An antibody aimed at this site on the Rickettsia HigA-family addiction module antidote protein must cover aromatic and aliphatic side chains while satisfying the polar groups scattered among them. All structures here are computed, and each outcome reflects a prediction about the interface, not a measured affinity.

Target sequence: MEPMGISQSKLARDIDVPVTRINNIIKHHRSISPDTALRLGKYFNINPRWWMNMQNQYDLELAEDEGWKITEDRIRTFSMAS

Starting Fv: VH: QVQLQESGPGLVKPSETLSLTCTVSGFLDGPSQYHWVRQAPGKGLEWLGVIFVIGVTFYNTPFTSRLTISVDTSKNQFSLKLSSVTAADTAVYYCARSVGSPLGHWGQGTLVTVSS VL: EIVLTQSPDFQSVTPKEKVTITCRASQSVGSYLHWYQQKPDQSPKLLIKHASTLVSGIPSRFSGSGSGTDFTLTINSLEAEDAATYYCQQAYELPLTFGQGTKLEIK

Folding the sequences together gives this model.
Amino acid sequence: MEPMGISQSKLARDIDVPVTRINNIIKHHRSISPDTALRLGKYFNINPRWWMNMQNQYDLELAEDEGWKITEDRIRTFSMAS
Amino acid sequence: QVQLQESGPGLVKPSETLSLTCTVSGFLDGPSQYHWVRQAPGKGLEWLGVIFVIGVTFYNTPFTSRLTISVDTSKNQFSLKLSSVTAADTAVYYCARSVGSPLGHWGQGTLVTVSS
Amino acid sequence: EIVLTQSPDFQSVTPKEKVTITCRASQSVGSYLHWYQQKPDQSPKLLIKHASTLVSGIPSRFSGSGSGTDFTLTINSLEAEDAATYYCQQAYELPLTFGQGTKLEIK
Repeated sequence: MEPMGISQSKLARDIDVPVTRINNIIKHHRSISPDTALRLGKYFNINPRWWMNMQNQYDLELAEDEGWKITEDRIRTFSMAS
Repeated sequence: QVQLQESGPGLVKPSETLSLTCTVSGFLDGPSQYHWVRQAPGKGLEWLGVIFVIGVTFYNTPFTSRLTISVDTSKNQFSLKLSSVTAADTAVYYCARSVGSPLGHWGQGTLVTVSS
Repeated sequence: EIVLTQSPDFQSVTPKEKVTITCRASQSVGSYLHWYQQKPDQSPKLLIKHASTLVSGIPSRFSGSGSGTDFTLTINSLEAEDAATYYCQQAYELPLTFGQGTKLEIK
């Protein structure tokens, strides 16, 4: 298995951040700062907006999983004529 | 030269799970992203999702509840599972690799037909 | 999501002539726009990356231009083997999206 890939430690060294930042992003859904998105974008040679879109999708899914179905019933939909 | 090859059943029954594997020659390199794209007969290209070698995935919005993409670095493979298929999921399925954003390497494609 | 609209959908072209295919994005994609060629029963093949960069091994009769919302693929002197369907694709953001395709055939 010659390598391939990227360990968290290698990624952290290659983008010049502490390894705990990488671990937190991968394991704990910590928000990606614009600075981190730029570093990751350069590293993978992609538009940093890919990372921001991934974060938005994850954050919304998490909020939905954390109890939105219960909360949703308490929220009224705006209505002009009722 | 990087080469990709799709493998898996060509016929899947409705309501079952479509499962495909893409084998990458050499190894799954860290800078690359690995994608699934499909094309219904006579139709255009539809992007399904992407996986980064570190395991991060993003799925196209219509597929978020049915699609799983995974990677096995020890086998140099990444995989697609699409649950609850219907006739609308009949298509040629391609795996593809990007370095940066363009999809520079494509598998040959495999036709998956959803039929009773 | 970003919608890409190609024009024309179909074109019948005489060999040696210049062919122009356009791709219009529903919002700016900068230069994150790529072009692919797909011949019948084949996989797509990358032609142009980042709006205007010709991929190694692609004939120099192919070129791309544009930025923002309006992009053009040009085949400067059409060859018979260029009969194919052409797709633009944006990579400005996820989800990645493709144009609906432009089918070229030879008169």

Binder residues carry H: or L: for the heavy or light chain, each numbered sequentially, and target residues have no prefix. Initially, H:His35, H:Phe52, L:Leu94 and L:Leu96 surround Trp50, L:Tyr92 engages Asn47 and Arg49, and several heavy-chain residues cover Met4.

The first variant combines L:A91E and L:E93V in CDR-L3, where the L:Ala91 backbone hydrogen-bonds to Trp50 and L:Glu93 grazes Trp50 and Asn53. The pair is predicted to be deleterious, and no reliable binding mode emerges. A larger, charged side chain may fit poorly beside the Trp50 ring, although the valine could also contribute.

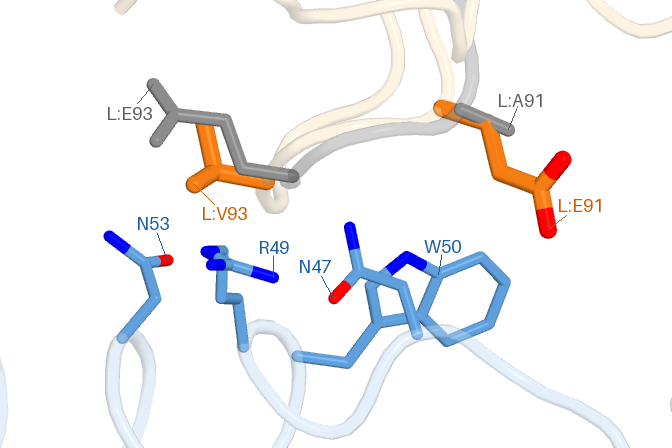
L:A91E and L:E93V near Asn47, Arg49, Trp50 and Asn53, with old side chains gray, new ones orange and target residues blue. Throughout, dashed lines are the polar contacts of just the one model drawn; the text follows the consensus of the predictions, so the two can differ.

H:G100Y replaces a CDR-H3 glycine that skims Phe44, Asn45 and Ile46. It comes with L:Y92P, at a tyrosine that packs against Arg49, hydrogen-bonds to it and makes a backbone hydrogen bond to Asn47. The predicted effect is strongly deleterious, leaving the complex poorly defined. Proline would remove the phenol and constrain the loop, while tyrosine may not fit in the glycine's place.

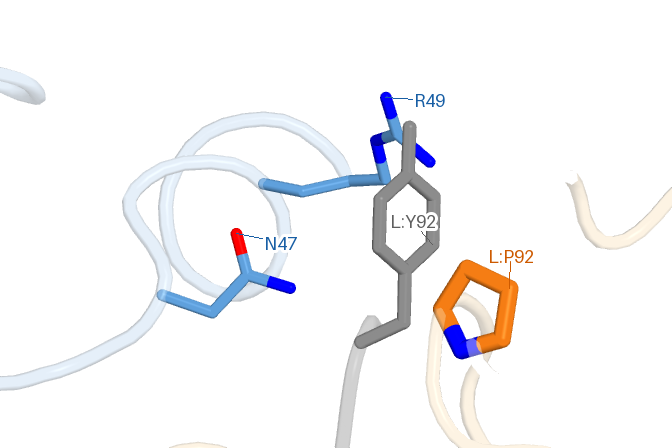
L:Y92P beside Asn47 and Arg49.

In CDR-H1, H:G30L and H:P31R alter two residues that lightly touch Phe44, the glycine also brushing Met4, Gly5 and Ile6. This variant is predicted to be beneficial and becomes the best design so far. H:Leu30 meets Lys10 and H:Arg31 lies against Tyr43, although H:Phe27 loses its packing with Met4. The longer side chains plausibly extend the interface, with arginine's flat, charged end suiting an aromatic neighbor.

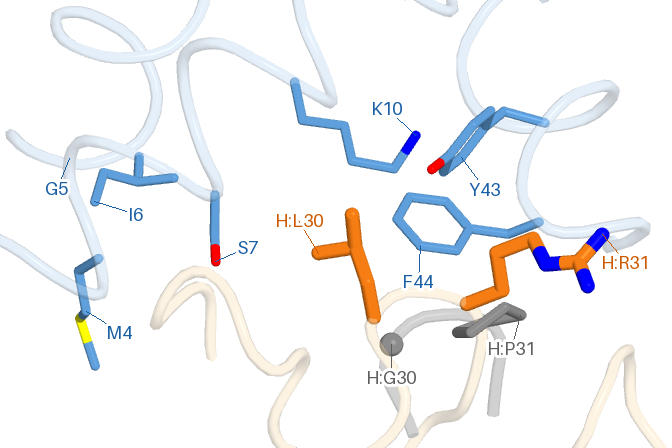
H:G30L and H:P31R with Met4, Lys10, Tyr43 and Phe44.

On this background, H:V53F enlarges a CDR-H2 valine in marginal contact with Met4, and L:L96Y replaces a leucine resting on Trp50. Together they are predicted to be strongly deleterious. No dependable structure results, but crowding is a reasonable guess, since Trp50 is already closely surrounded.

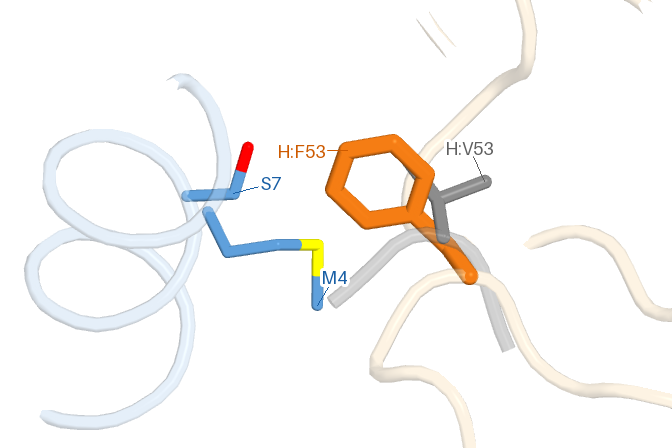
H:V53F near Met4 and Ser7.

H:G55I and L:E93F put hydrophobic bulk at two lightly engaged positions, H:Gly55 near Met4 and L:Glu93 near Arg49, Trp50 and Asn53. The prediction is strongly deleterious, with the antibody's placement uncertain. Isoleucine may strain a turn that relies on glycine, or losing the glutamate may remove an attraction to Arg49.

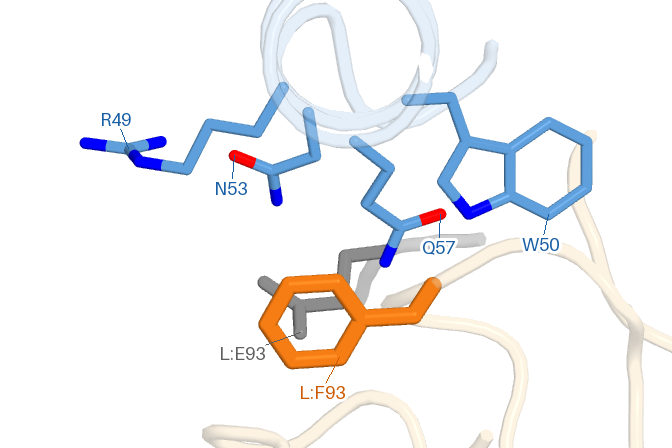
L:E93F with Arg49, Trp50, Asn53 and Gln57.

The next variant pairs H:F58W, at a CDR-H2 ring touching Met54, with H:S101D, at a CDR-H3 serine grazing Asn45, Ile46 and Trp50. It is predicted to be beneficial, and both substitutions are carried forward. H:Trp58 keeps Met54, adds Gln57 and hydrogen-bonds to the Asn53 backbone, while H:Asp101 packs against Trp50. The indole supplies a donor that phenylalanine lacks, but either position could account for the gain.

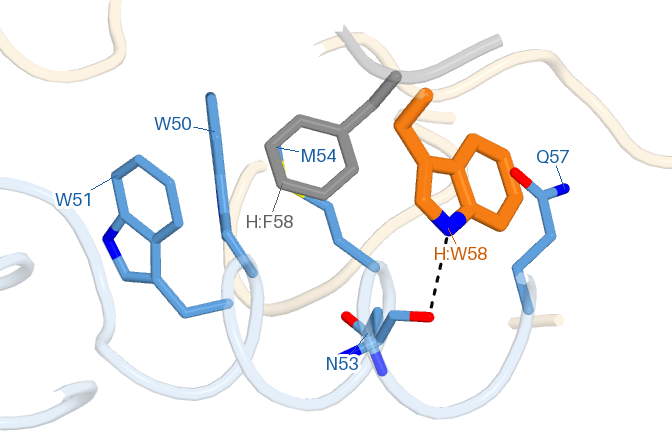
H:F58W among Trp50, Trp51, Asn53, Met54 and Gln57.

H:Q33I changes a glutamine at the fringe of Phe44 and Ile46. Its partner, L:L94Y, replaces a leucine that contacts Trp50, Asn53 and Met54 and whose backbone hydrogen-bonds to Asn53. The combination is predicted to be deleterious. H:Ile33 packs against Phe44 and some neighbors gain contacts, but L:Tyr94 reaches Gln57 while losing Trp50 and the hydrogen bond. H:Phe52 also loses Trp50 and Met54, suggesting that a loosened center outweighs the additions.

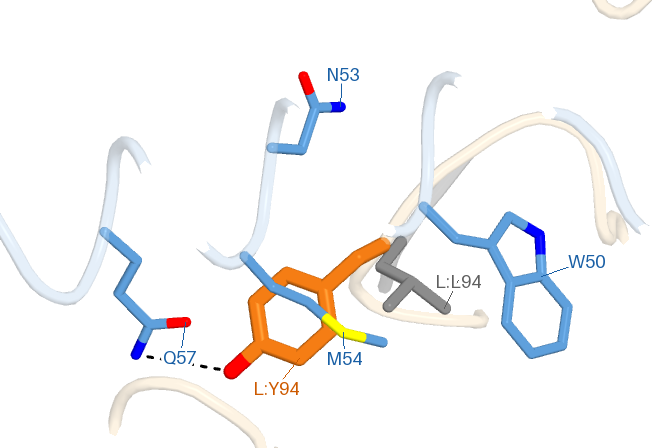
L:L94Y with Trp50, Asn53, Met54 and Gln57.

H:W58Y and H:D101E replace the tryptophan engaging Asn53, Met54 and Gln57 and the aspartate against Trp50. The result is predicted to be neutral, so neither is kept. H:Tyr58 covers the same residues without the hydrogen bond, while H:Glu101 retains Trp50, adds Ile46 and hydrogen-bonds to the Asn47 backbone. Gain and loss may cancel, or both may be small.

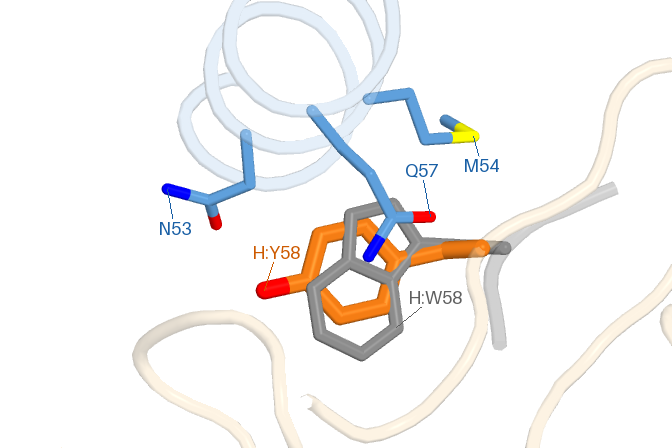
H:W58Y beside Asn53, Met54 and Gln57.

H:D101E, again lengthening the aspartate on Trp50, next accompanies H:D29S, at a CDR-H1 residue with no persistent target contact. This pairing is predicted to be deleterious. H:Glu101 repeats its contacts, H:Ser29 remains unengaged, and H:Phe52 loses its packing with Trp50. Contacts at the substituted positions do not explain the decline, which may be an indirect effect of loop shape or charge.

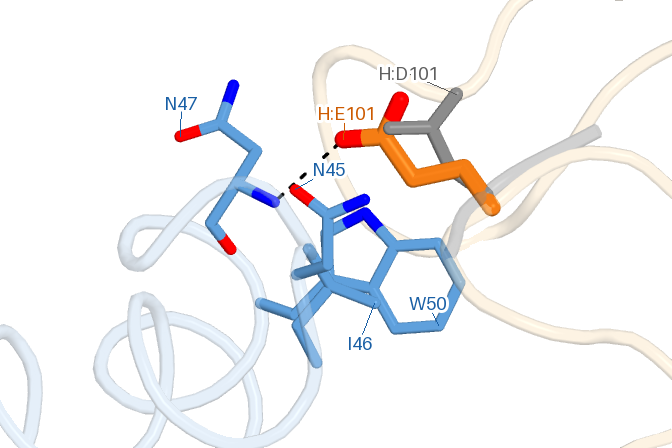
H:D101E with Asn45, Ile46, Asn47 and Trp50.

With H:R31W and H:D101Y, aromatic rings replace the arginine on Tyr43 and the aspartate on Trp50. A strongly deleterious effect is predicted, and no trustworthy contacts can be assigned. Either ring may be too bulky for its site, and both substitutions remove a charge that could help organize the loops.

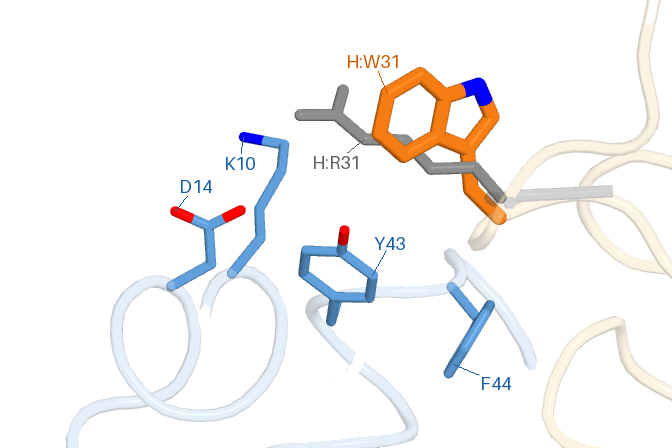
H:R31W, laid onto the earlier design's pose, with Lys10, Asp14, Tyr43 and Phe44.

Another variant joins H:W58Y, at the ring facing Asn53, Met54 and Gln57, to H:D101Q, at the aspartate adjoining Trp50. It is predicted to be neutral and is not retained. H:Tyr58 packs as it did before, and H:Gln101 rests on Ile46 instead of Trp50. A negative charge at H:101 therefore seems dispensable, at least alongside H:Tyr58.

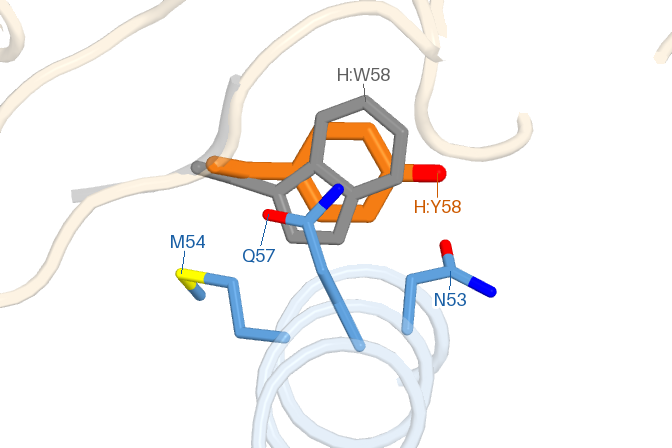
H:W58Y with Asn53, Met54 and Gln57.

H:G100L and H:D101Y enlarge adjacent CDR-H3 residues, the glycine bordering Phe44, Asn45 and Ile46 and the aspartate touching Trp50. They are predicted to be strongly deleterious, yielding no well-defined complex. This loop probably runs too close to the target to accept so much added volume.

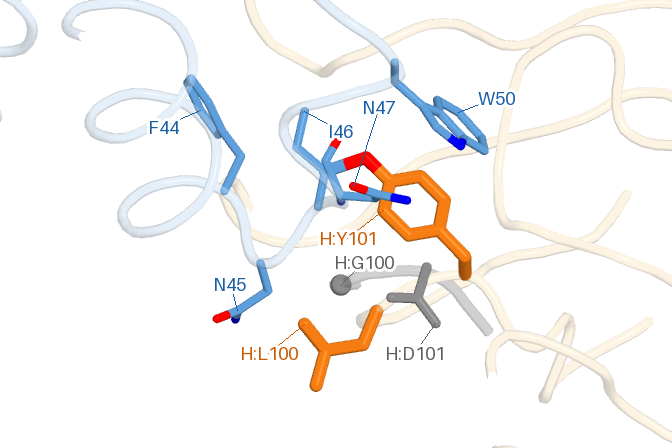
H:G100L and H:D101Y near Phe44, Asn45, Ile46, Asn47 and Trp50.

H:G100I changes the same glycine beside Phe44, while L:Y92L replaces the tyrosine that engages Asn47 and Arg49. The predicted outcome is strongly deleterious, and the binding mode is unresolved. Leucine cannot reproduce a side-chain hydrogen bond to Arg49, and branched isoleucine may crowd CDR-H3. Neither position is varied alone, so their shares are unknown.

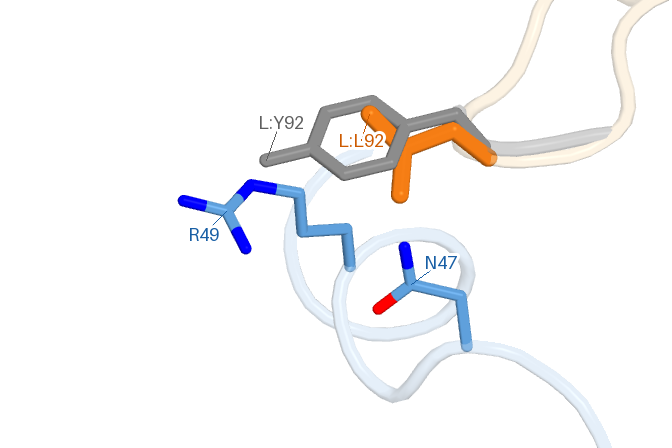
L:Y92L, laid onto the earlier design's pose, with Asn47 and Arg49.

In CDR-H2, H:I54G removes a side chain now lying against Leu11 and Ile26, and H:V56F enlarges one touching Trp51 and Met54. The variant is predicted to be deleterious. The H:Gly54 backbone hydrogen-bonds to Gln8, and H:Phe56 reaches Ile25, Ile26, Leu40 and Trp51. These contacts apparently cannot repay the lost isoleucine packing, and glycine may also loosen the loop.

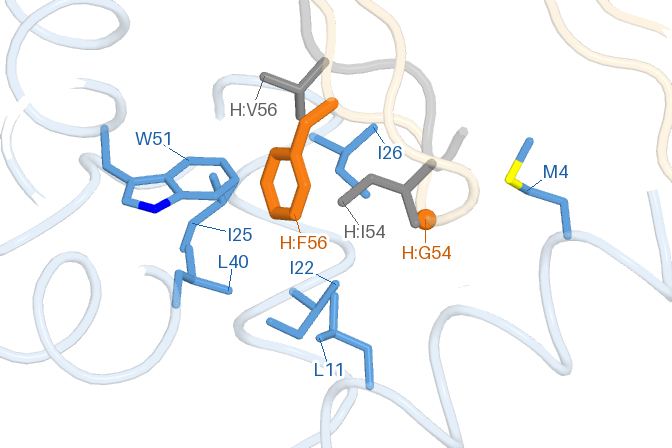
H:I54G and H:V56F with Leu11, Ile25, Ile26, Leu40 and Trp51.

H:L30G restores glycine where the leucine now only brushes Ser7 and Phe44, and H:W58Y replaces the tryptophan contacting Asn53, Met54 and Gln57. Relative to the best design so far, the pair is predicted to be beneficial, and both are kept. H:Gly30 grazes Gly5, Ile6 and Phe44, H:Tyr58 keeps the tryptophan's partners without its hydrogen bond, and H:Arg31 leaves Tyr43. The contacts offer no clear explanation. Earlier H:Tyr58 variants are neutral, hinting that glycine relaxes CDR-H1, but they also alter H:101 and so isolate neither substitution.

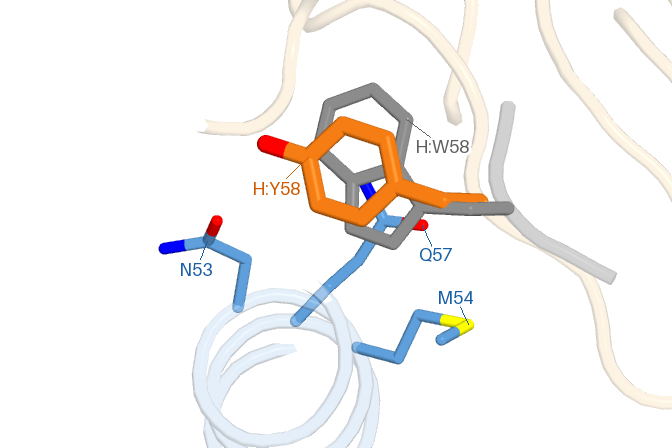
H:W58Y near Asn53, Met54 and Gln57.

This variant is the best overall, with a confidently modelled interface that is predicted to be far better than the starting one. Its net substitutions are H:P31R, H:F58Y and H:S101D.

Final Fv: VH: QVQLQESGPGLVKPSETLSLTCTVSGFLDGRSQYHWVRQAPGKGLEWLGVIFVIGVTYYNTPFTSRLTISVDTSKNQFSLKLSSVTAADTAVYYCARSVGDPLGHWGQGTLVTVSS VL: EIVLTQSPDFQSVTPKEKVTITCRASQSVGSYLHWYQQKPDQSPKLLIKHASTLVSGIPSRFSGSGSGTDFTLTINSLEAEDAATYYCQQAYELPLTFGQGTKLEIK

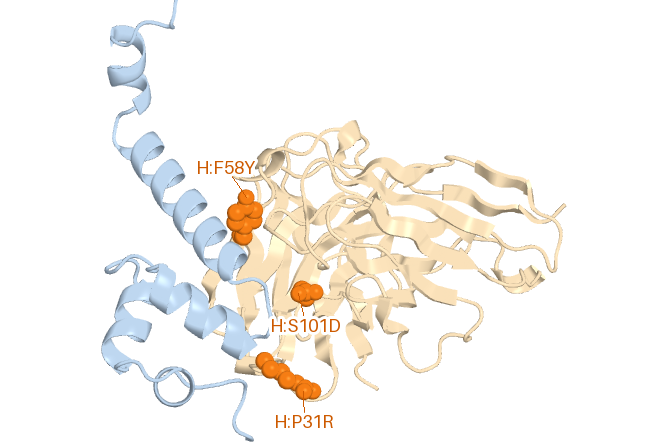
The whole final complex, with the target pale blue, the binder pale orange and side chains that differ from the start as orange spheres.

The predictions favor a binder that encloses Trp50 with an aromatic ring at H:52, leucines at L:94 and L:96, and a backbone hydrogen bond from a small residue at L:91. Around that center, they favor tyrosine at L:92 for Asn47 and Arg49, an aliphatic side chain at H:54 for Ile6, Leu11 and Ile26, and tyrosine or tryptophan at H:58 for Asn53, Met54 and Gln57. Aspartate suits H:101, with glutamate or glutamine tolerated alongside H:Tyr58. Although the evidence comes from paired substitutions, it argues against bulk at H:Gly55 or H:Gly100, tyrosine at H:101, L:94 or L:96, and new peripheral contacts gained at the expense of packing around Trp50.